Side-chain changes in a minibinder designed against a Bacteroidales glycosyltransferase

The target is a glycosyltransferase from Bacteroidales.

Target sequence: MGKISILFCINHMNTGGVEKSLLALLRTLPRDRFEPHVALMRHSGELLGDIPADVPVHVIRNIERNWPRLSAPLRRARDISGPLNYLIAKAKGTLVHYYEHVLGDTCDIDSHFDIAVSYQGPSELLDWYVTHRIDARVKCSWIHFEVSKCFINRRTTRLIYPAFERVFIVSDSAKAIFDNIFPELSDKTRVFHNIVNADEVRRLSREYGIKKRPEAVQICTVGRVAWEKAPDIAMLAAKKLKEQGFAFDWHFVGNGNMLDECRKMAGKLGVDDCMHFPGLKPNPYPYMAAADIYVQPSRSEGYCITLAEARLFGMPVVCTPFPGSEQIDGQSNAQIVSFDPGALAEAIVRAAAMPRVQPPVEVSNIDDINLLIELCSPENILE

Starting binder sequence: GEKKKEELKELIYLFIYYFSEFVYLMMKFEFNGLFIEEFKEESKEYIKILKELFEKIKEKLKE

Folding the sequences together gives this model.
Amino acid sequence: MGKISILFCINHMNTGGVEKSLLALLRTLPRDRFEPHVALMRHSGELLGDIPADVPVHVIRNIERNWPRLSAPLRRARDISGPLNYLIAKAKGTLVHYYEHVLGDTCDIDSHFDIAVSYQGPSELLDWYVTHRIDARVKCSWIHFEVSKCFINRRTTRLIYPAFERVFIVSDSAKAIFDNIFPELSDKTRVFHNIVNADEVRRLSREYGIKKRPEAVQICTVGRVAWEKAPDIAMLAAKKLKEQGFAFDWHFVGNGNMLDECRKMAGKLGVDDCMHFPGLKPNPYPYMAAADIYVQPSRSEGYCITLAEARLFGMPVVCTPFPGSEQIDGQSNAQIVSFDPGALAEAIVRAAAMPRVQPPVEVSNIDDINLLIELCSPENILE
Amino acid sequence: GEKKKEELKELIYLFIYYFSEFVYLMMKFEFNGLFIEEFKEESKEYIKILKELFEKIKEKLKE
């Protein structure tokens, strides 16, 4: 059996969990079995240079002309034909025809693949592109989030997703949520956990040091500074900790649309001396290595690769009950607490008294790659 | 007169502009499966502006 040619379609390579998970997968895919390719809607992002040199990169050419402009100048938005066509298609239940219009004369990728993947998921436009424009024997989707909290059109999903042979979902709990909403698709859904490269994480964690106050407990969260990562709840927990006289430095490491708001709010809450938003760090792992406690207070996840990465350091963990938090089951120094600033603060105080543990041996999830090999089995195709 | 007509036309133009921006935001979120709560937060200012413009247009039409 020759190599499996596999195309991963994604929007861009900005810093985020989806993009990091793809890079981990690409670095881990055995090249004696796979010929991986990447297709980008936009040739941009901080992680673009991290795509392995042996992975061909295709650009689903500049579709900005057809794509809804998110920051277009005021004067050009005088033309309401785009908005009206969208609203009409939405009211008629014909959004798939609008996606065909948006893709218009977009340059198609000229190659044949064994597998084509809509990797951004959920992403209706990319799902439509993969199912209708890519020449591949098998097509699959990859869901990285709790779909119940995503802005999706369930009717459109039911129209597109029959064309996928498989829907990979990054955790058991995220799969359960998806299957509850789309029970007719449950035969196609399979769990494929995010890949973690333990050796790489440990190596990068030693690249630089973090200045520490000797008396302060070091707390780390890594993630996009955005609604789903709940930096607001983290700040409220930090306020409660400070009011109790608990000495700490909490670094919430990442970029995001709430970053400036969170820096201002930390000042307003009086926690800017102990709750820090250092911004985007391409290598955030030294913050994990320096931490005494890892906290993941997310409202929503699919798996939470940063939690898996933090677990490699063996420190106490505090998280909320998001999809994927089940990965901490059986870790004696880990706590799942309710989505509440008080509960979070109390758990952090408990965690400060907990010892480090041996890091989990199997955080890597490498065996899940076998699911891609199985997808190309003649028995599965004929079924 | 003509001045009131021009003021009304400008208000309607601004309403159409911000309405279009609101719909483009909705398209972004639906096409990419982004979080519902983020849409609510990002759309707040557009909705506020649209409500204000709607009230101004209503007042001009009564004149």

All structures described here are computed rather than measured, as is every judgement that a mutation strengthens, weakens or maintains binding.

The first variant, E38Y/F39V, alters the binder's second helix, where E38 forms a salt bridge with target R224 and rests against W227, and F39 lies on target F151. It scores far below the starting design. No reliable bound structure emerges, so the new side chains cannot be placed. Losing the charge pair or shrinking the aromatic partner of F151 could each be responsible.

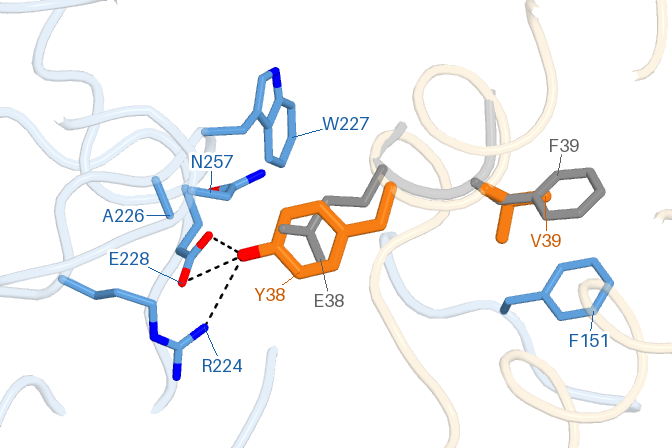
E38Y/F39V near target F151, R224 and W227, with old side chains in gray, new ones in orange and target residues in blue. The close-ups each come from a single predicted structure, whose polar contacts are dashed; some don't hold up in repeat predictions, and the text doesn't count them.

E30F/F35Y changes the binder's first helix and the loop that follows it. E30 pairs with target K90, hydrogen-bonds to Y86 and N153 and touches F151, while F35 sits among target F145, K149, C150, W227, E228 and S300. Predicted affinity is much lower, again without a dependable pose. Phenylalanine can make none of the polar bonds of E30, a plausible cause, although the two mutations are not separated here.

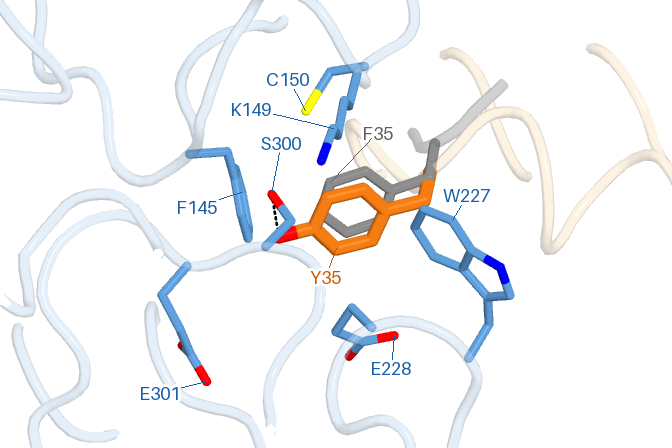
F35Y with target F145, K149, C150, W227 and E228.

In M27E/E37A, the first-helix methionine being replaced lies against target Y86 and Y98, and the second-helix glutamate against W227. This variant is expected to be a weaker binder than the starting design. E27 gains a salt bridge to target R65 and a hydrogen bond to Y98, and A37 still reaches W227. The new bonds may not repay the cost of putting a charge among aromatic rings, though the shorter side chain at 37 could also contribute.

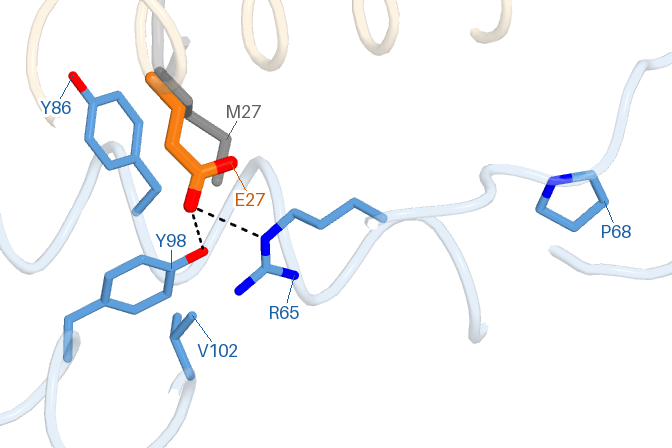
M27E with target R65, Y86 and Y98.

N32F/F35Y combines the loop tyrosine with a change near the end of the first helix, where N32 hydrogen-bonds to target N11. It scores above the starting design and becomes the working design. F32 settles against target M41, W67 and L125, while Y35 keeps most of the contacts of F35. Filling a hydrophobic site with a ring is the likelier source of the gain. The tolerance of Y35 here also points to E30F as the earlier liability.

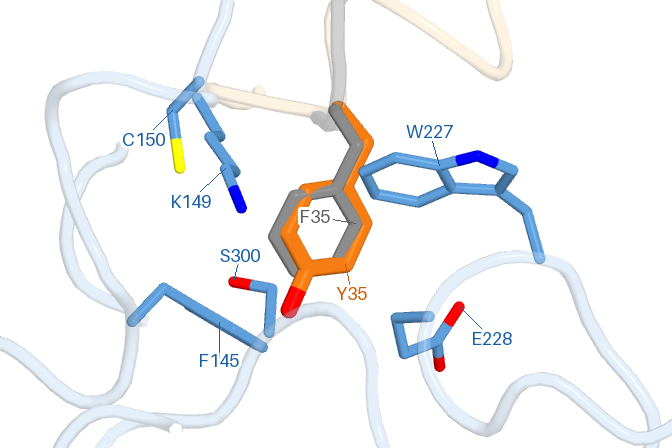
F35Y, one of this variant's mutations, among target F145, K149, W227, E228 and S300.

L14E/F29W is made in the first helix of this working design. L14 has no persistent contact with the target, and F29 leans on target F151. Predicted affinity is higher, and both mutations are carried forward. E14 stays clear of the target and W29 remains on F151, while elsewhere binder M27 picks up target S71 and Y98, and binder L34 reaches P122. The broader indole may cover F151 better, but a contribution from E14 cannot be excluded.

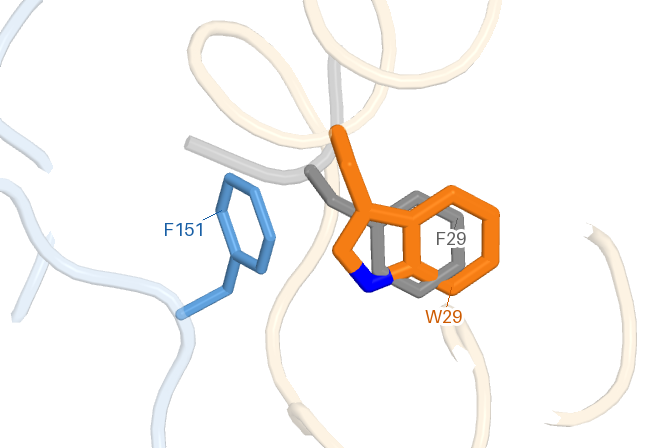
F29W beside target F151.

E30Q/F39T replaces the glutamate that bridges to target K90 and touches L95 and F151, together with the second-helix ring that rests on F151. The variant scores far below the working design and yields no trustworthy complex. Glutamine has nearly the shape of glutamate but no charge, and threonine offers little nonpolar surface, so either loss could matter. Positions 30 and 39 have each now figured twice in a large drop, though never through a single mutation.

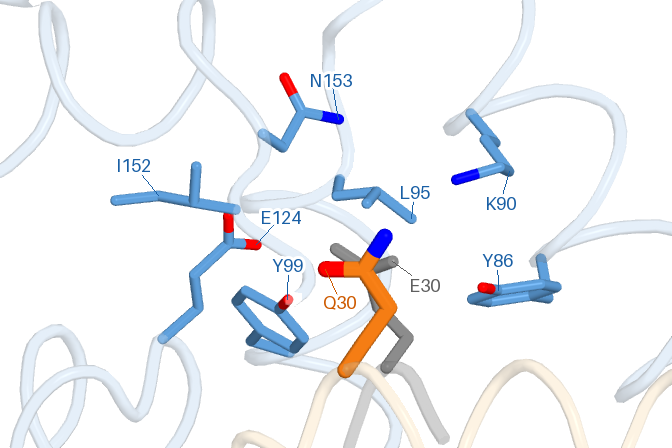
E30Q with target Y86, K90, L95 and E124.

F32A removes the ring that lies against target M41, I63 and W67. The result is expected to be a much weaker binder. A32 makes no lasting contact, and more distant packing is lost too, including that of binder I16 on target I80 and binder M26 on F151. Because this mutation stands alone, it is good evidence that a large hydrophobic side chain at 32 anchors the modelled interface.

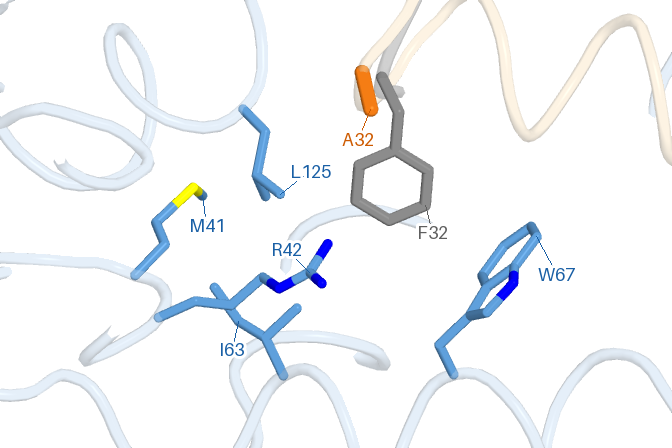
F32A with target M41, I63 and W67.

E30D shortens by one methylene the side chain that pairs with target K90, touches L95 and F151, and lies near the like-charged target E124. It scores above the working design and takes its place. D30 retains the K90 salt bridge and the L95 contact, hydrogen-bonds to Y86, and is no longer close to E124. The shorter acid probably keeps the attraction while escaping the repulsion.

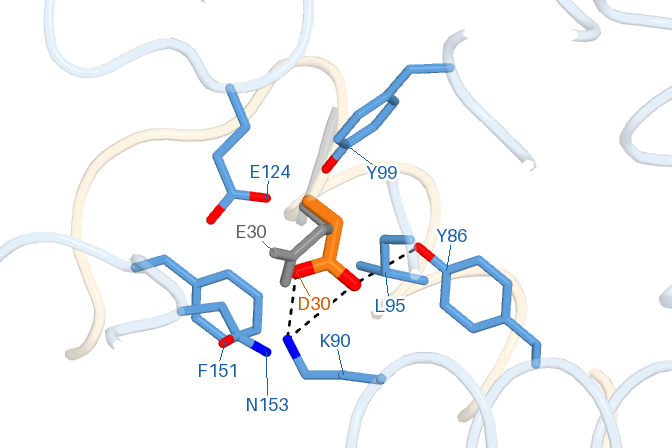
E30D with target Y86, K90, L95 and E124.

D30E/F31M restores the longer acid in place of the aspartate bonded to target Y86 and K90. It also replaces the neighbouring first-helix ring, which is enclosed by target W67, L70, Y98, Y99 and V102. Predicted affinity is far lower than for the working design. E30 again approaches E124, and M31 keeps most of the pocket contacts but loses L70. Undoing E30D presumably explains part of the drop, and a flexible methionine may fill this aromatic pocket less well than a flat ring.

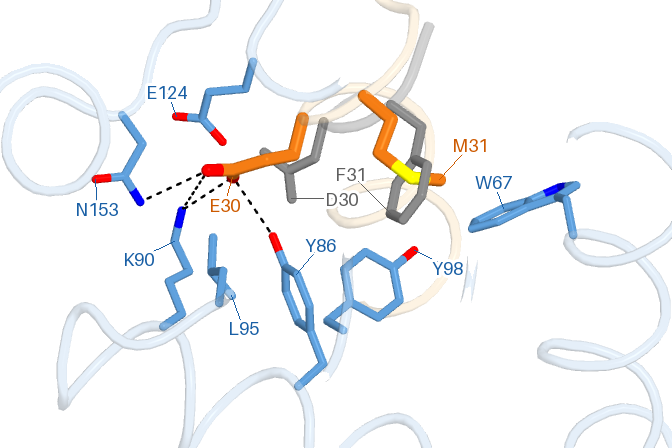
D30E/F31M with target W67, Y86, K90, Y98 and E124.

F31E changes only the phenylalanine held in that pocket. It scores far below the working design. E31 hydrogen-bonds to target Y98 and touches L125, but gives up W67, L70, Y99 and V102. The binder also shifts, with its Y13 and I16 leaving target R78. A carboxylate is costly to bury, and a hydrogen bond appears to be poor compensation for the lost packing.

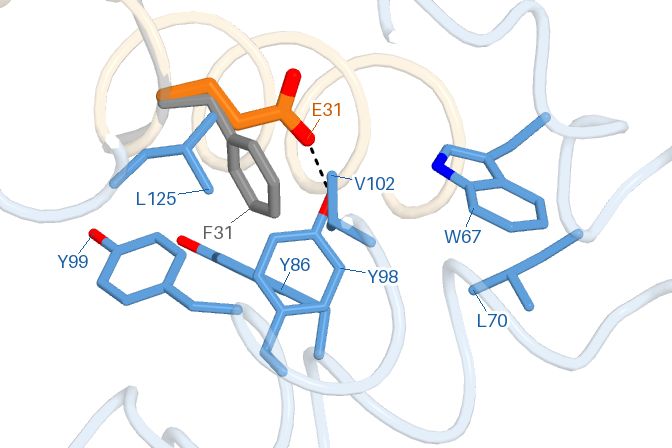
F31E with target W67, L70, Y98, Y99 and V102.

Y35F takes the hydroxyl off the loop residue that contacts target K149, W227 and E228. Predicted affinity is essentially unchanged, and the working design keeps its tyrosine. F35 still lies on W227 and E228, exchanging K149 for F145. The hydroxyl thus seems dispensable, which supports N32F as the main source of the gain in N32F/F35Y.

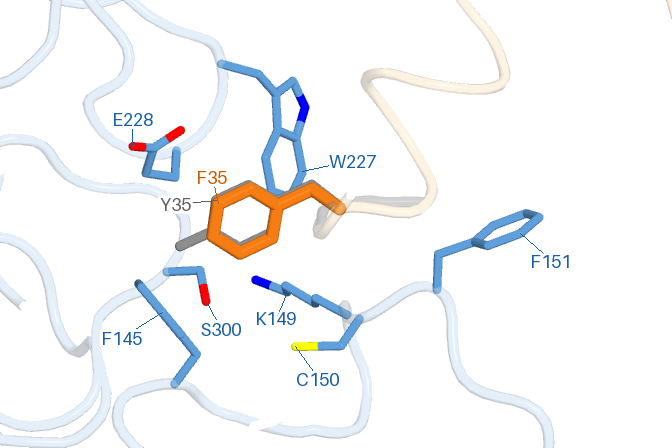
Y35F with target F145, K149, W227 and E228.

L34Q/Y35W alters that tyrosine along with its loop neighbour L34, which packs against target P122, F145 and C150 and makes a backbone hydrogen bond with F151. The variant scores about level with the working design and is not adopted. Q34 preserves the backbone bond and the F145 contact, while W35 lies against F145, K149 and S300. The salt bridge from binder E38 to target R224 disappears. The loop may be tolerant because its backbone bond does not require a particular side chain, although opposing effects could also be cancelling.

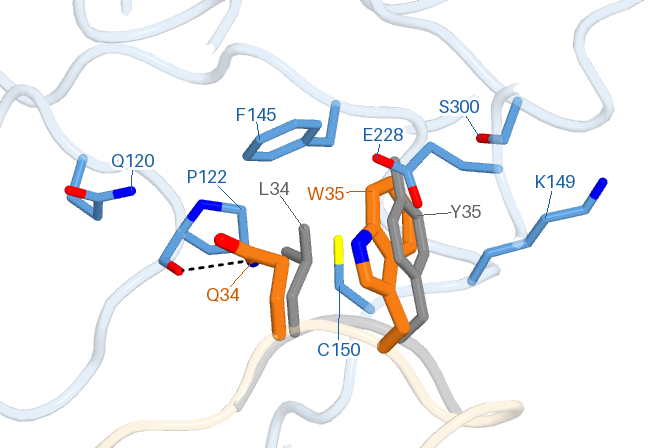
L34Q/Y35W with target P122, F145, K149, C150 and S300.

E21L/Y35R replaces a first-helix glutamate that forms a salt bridge with target R75, and the loop ring lying on K149, W227 and E228. It is expected to bind more weakly than the working design, which is retained. L21 touches R75 but cannot pair with its charge, and R35 only grazes E228 despite their opposite charges. Either the lost salt bridge or the lost ring could account for the decline.

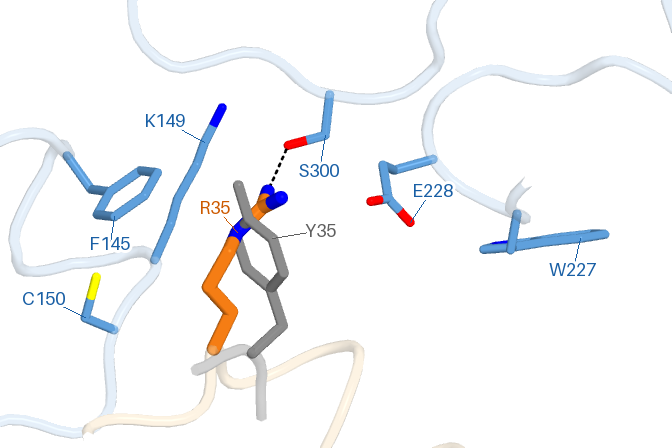
Y35R with target K149, W227 and E228.

The best design overall carries L14E/F29W/E30D/N32F/F35Y. It scores far above the starting design, and its interface is predicted with confidence.

Final binder sequence: GEKKKEELKELIYEFIYYFSEFVYLMMKWDFFGLYIEEFKEESKEYIKILKELFEKIKEKLKE

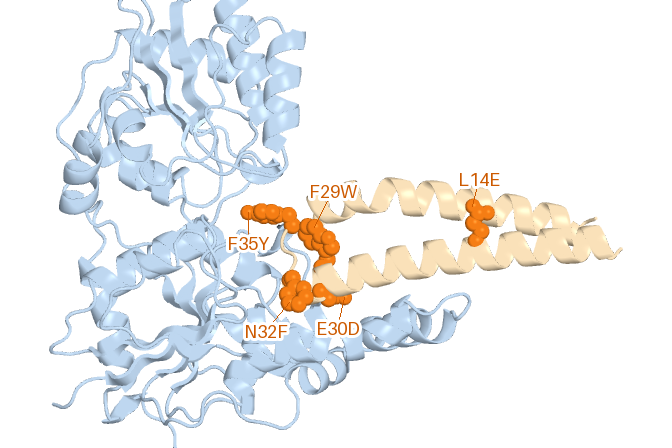
The final complex, with the target in pale blue, the binder in pale orange and the side chains that differ from the start as orange spheres.

Against this target, the predictions favor large hydrophobic side chains at the end of the binder's first helix: F31 in the pocket of target W67, L70, Y98, Y99 and V102, and F32 against M41, I63 and W67. Beside them they favor a short acid at 30, able to reach target K90 and Y86 while avoiding E124. Binder W29, I36 and F39 gather around target F151, and backbone bonds from binder 34 and 36 hold the target loop at F151 and K149. Position 35 accepts phenylalanine or tyrosine, and tryptophan when accompanied by Q34.

The clearest changes to avoid are a charge at 31 and truncation at 32. On the less certain evidence of paired mutations, the predictions also favor keeping the charge at 30, a nonpolar residue at 27, rings at 35 and 39, and the glutamates at 21 and 38 that face target R75 and R224.